Client: This site on small ribosomal subunit protein uS8c, from Palmophyllaceae, mixes greasy and charged side chains across exposed strands. How can an antibody Fv cover the first kind while pairing with the second?

The target: MITDPIADILTRIRNSIARKHPFVILPLTKYAKIFAKILLDEGYILTVDEQFNENKKILILFLKYKYENKQKVSIFTSLKRISRPGLRVYINHKNIPYVLGGMGIAIISTSQGIFSDRKARQLNLGGELLCTIW

The starting Fv: VH: EVQLQQSGAELVKPGASVKLSCTASGFDLTYHTIHWVKQRPEQGLEWIGRIIPQYGLTKYDPKFQGKATITADTSSNAAYLQLSSLTSEDTAVYFCARNEYYEDYWGQGTLVTVSS VL: DIVLTQSPASLAVSLGQRATISCRASESINDDQDYSYHWYQQKPGQPPKLLIYRHSNLHSGIPTRFSGSGSRTDFTLTINPVEADDVATYYCQQHNGAPAAFGGGTKLEIK

Consultant: Every structure and binding effect here comes from computation rather than experiment. H: and L: mark the binder's heavy and light chains, target residues have no prefix, and numbering is sequential along each chain.

Client: The first step is Y to W at position H:102, D to E at L:32 and Y to S at L:35. Better, worse or tie?

Consultant: A predicted tie, so the start stays. The larger ring adds P22 and L46 to its contacts with Y65, Y67 and K72, but H:E103 loses its hydrogen bond to Y67. Neither light position steadily touches the target.

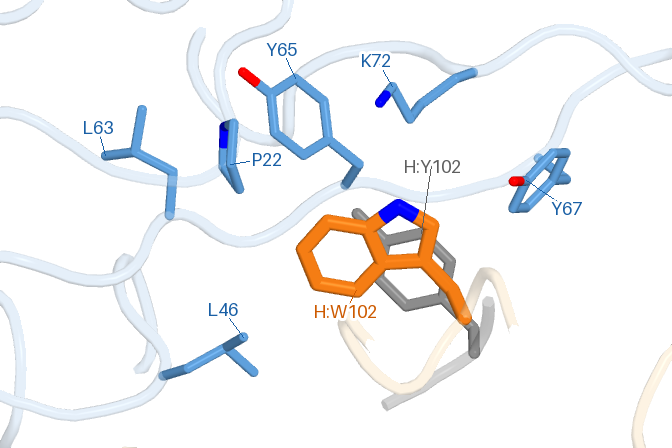
Y to W at H:102 near P22, L46, Y65, Y67 and K72, with the old side chain gray, the new orange and the target blue. Dashes in these pictures mark polar contacts in a single prediction; the text follows the consensus of the predictions, so the two can differ.

Client: Does Y to S at H:31, R to N at H:50 and L to F at H:57 outperform the start?

Consultant: No, it is predicted to underperform badly, and cannot be placed reliably. Previously H:Y31 lay against H21, H:L57 met N53 and I58, and H:R50 bonded to D49 and Q51. Any of the substitutions could be responsible.

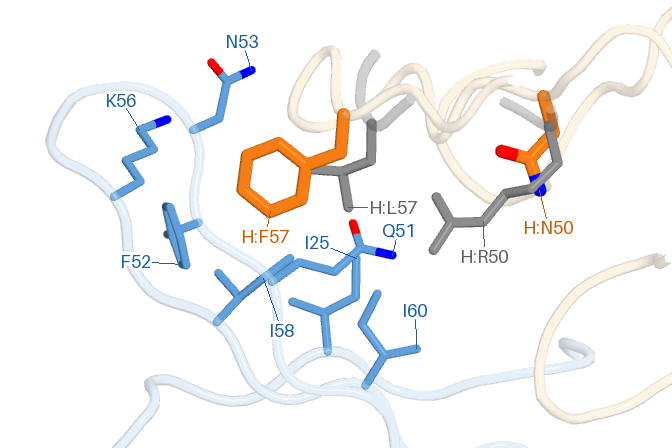
L to F at H:57 and R to N at H:50, with Q51, N53, I58 and I60.

Client: How does D to M at L:32 with N to S at L:96 rank?

Consultant: Level with the start, as modelled. Methionine reaches K33, K37 and V48, while L:96 remains peripheral. H:Y102 loses K72, perhaps offsetting the gains.

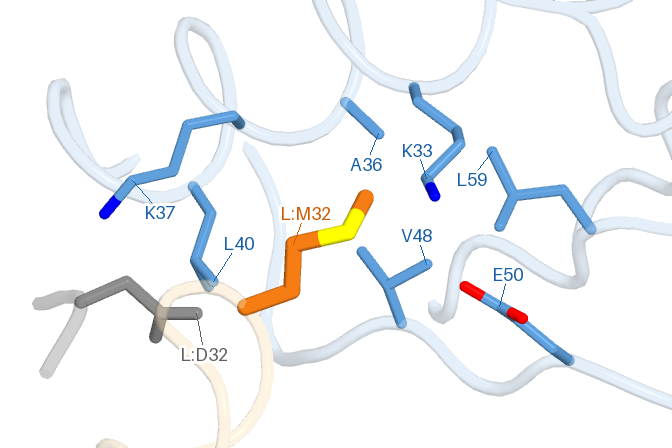
D to M at L:32 near K33, K37 and V48, with the old binder overlaid on the new pose.

Client: Tighter or looser after Y to R at H:31 and T to N at H:33?

Consultant: Much looser, by prediction. The ring against H21 is gone, and a more polar residue replaces the threonine grazing F23 and F62. With no dependable pose, the cause is uncertain.

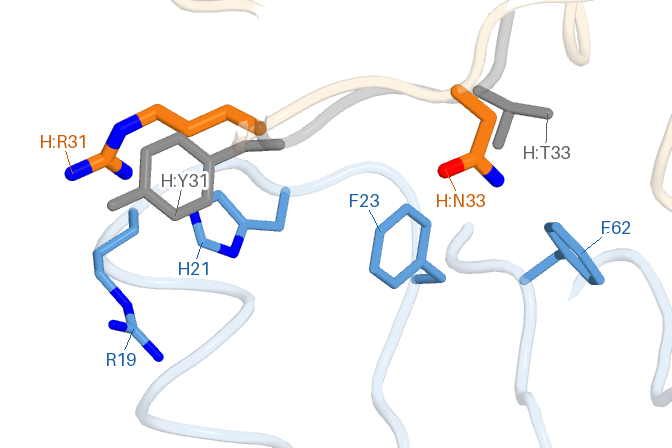
Y to R at H:31 and T to N at H:33, overlaid on the earlier pose near H21, F23 and F62.

Client: Is R to Q at H:50 with D to M at L:34 an improvement or a regression?

Consultant: A large predicted regression, with no trustworthy placement. Neutral side chains cannot maintain the salt bridges to D49 and K64, respectively. Both variants lacking H:R50 fare badly, suggesting its charge matters, though neither isolates it.

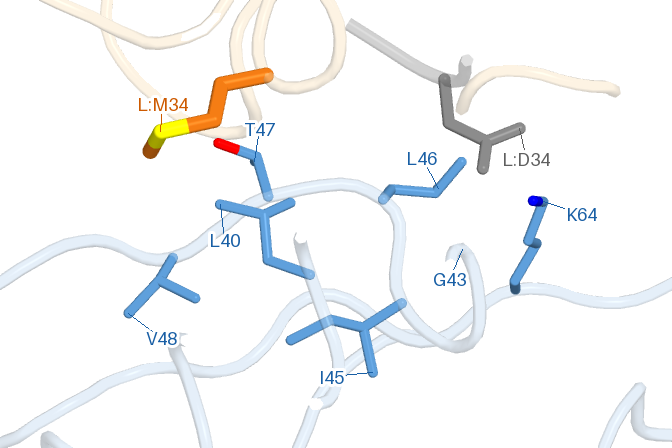
D to M at L:34, overlaid on the earlier pose near L40, L46 and K64.

Client: Should T to N at H:33 with R to F at L:54 keep, gain or lose binding?

Consultant: It is expected to keep it. Phenylalanine removes a positive charge near K64 and rests on L46, without evident net benefit. H:N33 still skims F23 and F62, and its tolerance here points toward H:R31 in the earlier loss.

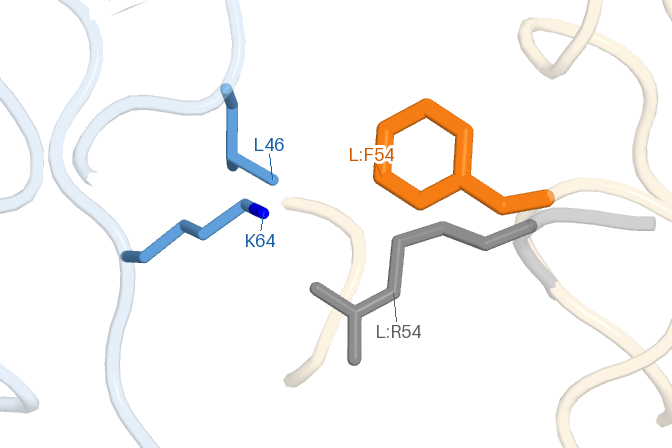
R to F at L:54, with L46 and K64.

Client: D to P at L:32 and D to E at L:34: better, worse or tie?

Consultant: A computed tie. Proline makes no steady contact, and glutamate trades the K64 salt bridge for contact with L40, so that bridge seems dispensable here.

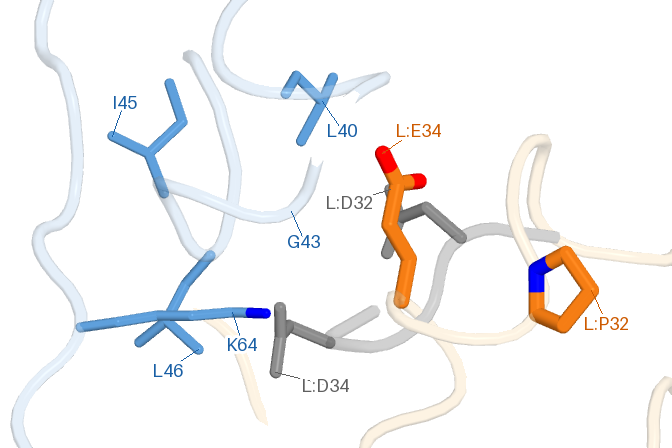
D to P at L:32 and D to E at L:34, with L40 and K64.

Client: Does T to I at H:33, Y to K at H:102 and N to D at L:96 outperform the start?

Consultant: Yes, in the prediction, and all three carry forward into the best design so far. Isoleucine nestles against P22, F23 and F62, a nonpolar patch that threonine hardly reached. H:K102 lies along Y67 with a backbone hydrogen bond, while L:D96 only brushes the target. Filling the patch plausibly helps, but no substitution is isolated.

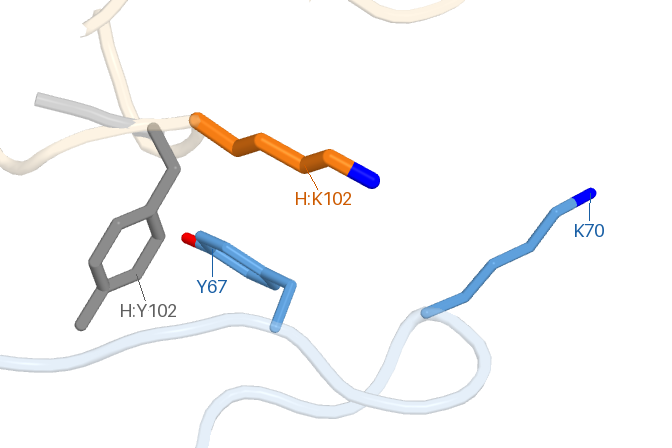
Y to K at H:102 near Y67 and K70, with the old binder overlaid on the new pose.

Client: Where does H to Y at H:32, Y to H at H:55 and D to H at L:32 rank?

Consultant: Below the best design so far, as modelled. H:Y32 gains P22 and L:H32 bonds to the D41 backbone, but H:55 loses N53, H:E100 loses P22, and H:K102 loses its bond to Y67. The losses apparently dominate.

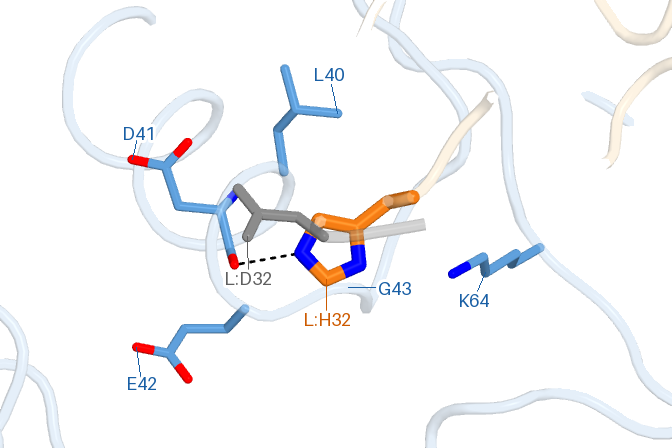
D to H at L:32, with D41 and K64.

Client: Tighter or looser after L to A at H:57 and Y to G at H:101?

Consultant: Predicted tighter, so both join the best design so far. Alanine keeps Q51 but gives up I58 and I60; glycine loses Y65 and most contact with Y67. Meanwhile H:Y55 settles against I58, H:E103 against Y67 and L:D32 against K64. Smaller residues may let the surrounding loops sit closer.

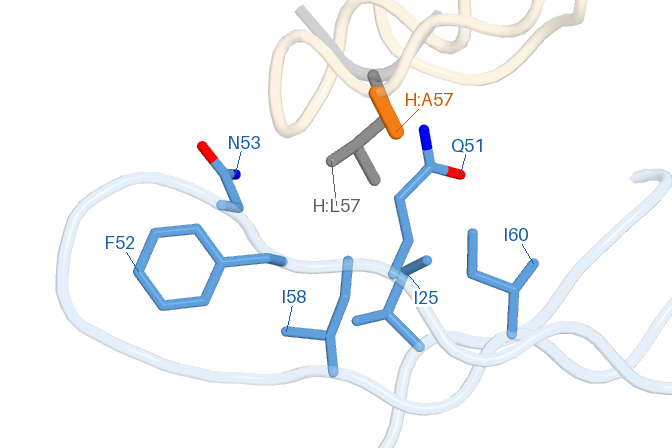
L to A at H:57, with Q51, I58 and I60.

Client: Is H to Y at H:32, D to V at L:32 and N to D at L:57 an improvement or a regression?

Consultant: A large computed regression. H:Y32 reaches P22 and L:D57 stays unengaged. Valine touches K64 but cannot pair with its charge, and L:Y35 and L:R54 lose hydrogen bonds to the Y65 backbone. Those polar losses may explain it.

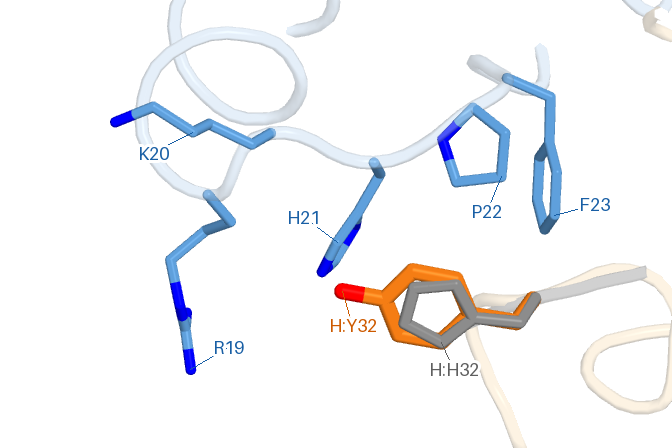
H to Y at H:32, with H21, P22 and F23.

Client: Should G to E at H:56, E to D at H:100 and Y to D at L:35 keep, gain or lose binding?

Consultant: It is expected to lose heavily. H:E56 gains a backbone hydrogen bond with K56, but the shorter H:D100 scarcely reaches P22. L:D35 forfeits tyrosine's packing against L46 and K64 and its bond to Y65. That tyrosine was idle when replaced in the first step, and probably matters more now.

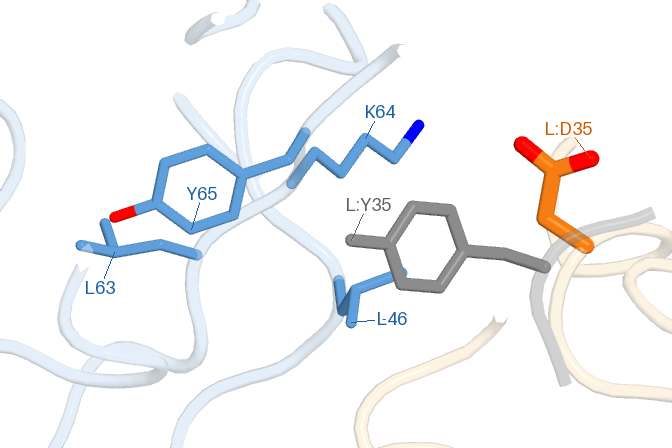
Y to D at L:35, with L46, K64 and Y65.

Client: D to V at L:32 and D to E at L:34: better, worse or tie?

Consultant: Worse, by prediction. L:34 has no steady contact either way, so the likelier cause is L:32 losing its salt bridge to K64. H:K102 also loses its bond to Y67.

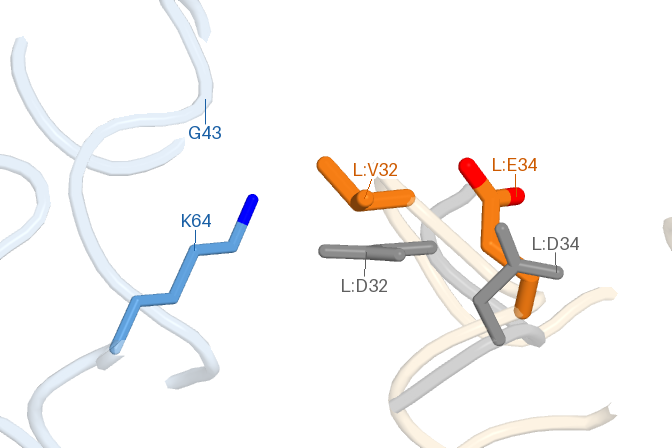
D to V at L:32 and D to E at L:34, with G43 and K64.

Client: Does D to V at L:32 with Y to L at L:37 outperform the best design so far?

Consultant: No, it is predicted to underperform. Neither new residue holds contact with the target, and the K64 bridge disappears again. Replacements at L:32 tied before that bridge formed, suggesting aspartate's value depends on the pose.

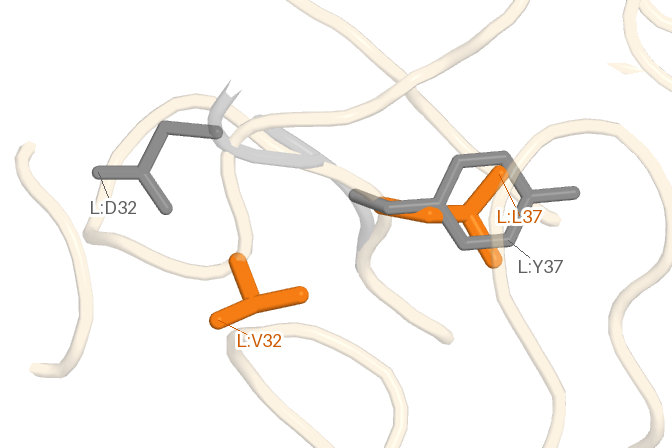
D to V at L:32 and Y to L at L:37, with the old binder overlaid on the new pose and no target residue close enough to draw.

Client: Which design is best overall?

Consultant: The one with H:I33, H:A57, H:G101, H:K102 and L:D96, predicted to bind far better than the start: VH: EVQLQQSGAELVKPGASVKLSCTASGFDLTYHIIHWVKQRPEQGLEWIGRIIPQYGATKYDPKFQGKATITADTSSNAAYLQLSSLTSEDTAVYFCARNEGKEDYWGQGTLVTVSS VL: DIVLTQSPASLAVSLGQRATISCRASESINDDQDYSYHWYQQKPGQPPKLLIYRHSNLHSGIPTRFSGSGSRTDFTLTINPVEADDVATYYCQQHDGAPAAFGGGTKLEIK

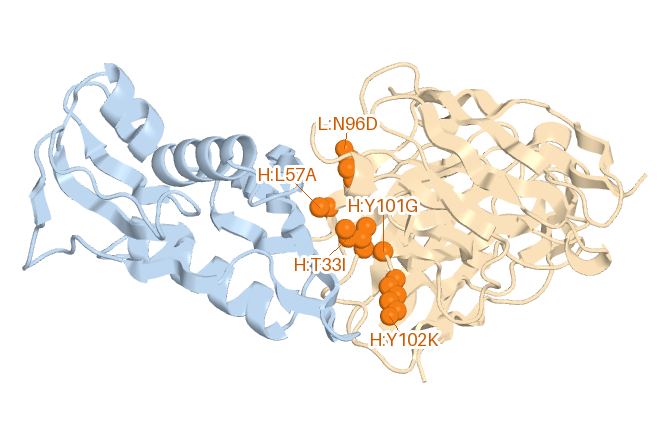
The final complex, with the target pale blue, the binder pale orange and changed side chains as orange spheres.

Client: What does this target want from a binder?

Consultant: The predictions favor nonpolar side chains at H:33 and H:52 over F23 and F62, with tyrosines at H:31 on H21, H:55 on I25 and I58, and L:35 on L46 and K64. Complementary charges surround them: H:R50 and H:K59 for D49, H:E103 for K72, and L:D32 for K64. They also favor small residues at H:57 and H:101 together, with H:K102 along Y67. They argue against neutralizing H:50, removing the H:31 ring, or replacing L:D32 and L:Y35 once engaged, although each warning rests on combined substitutions.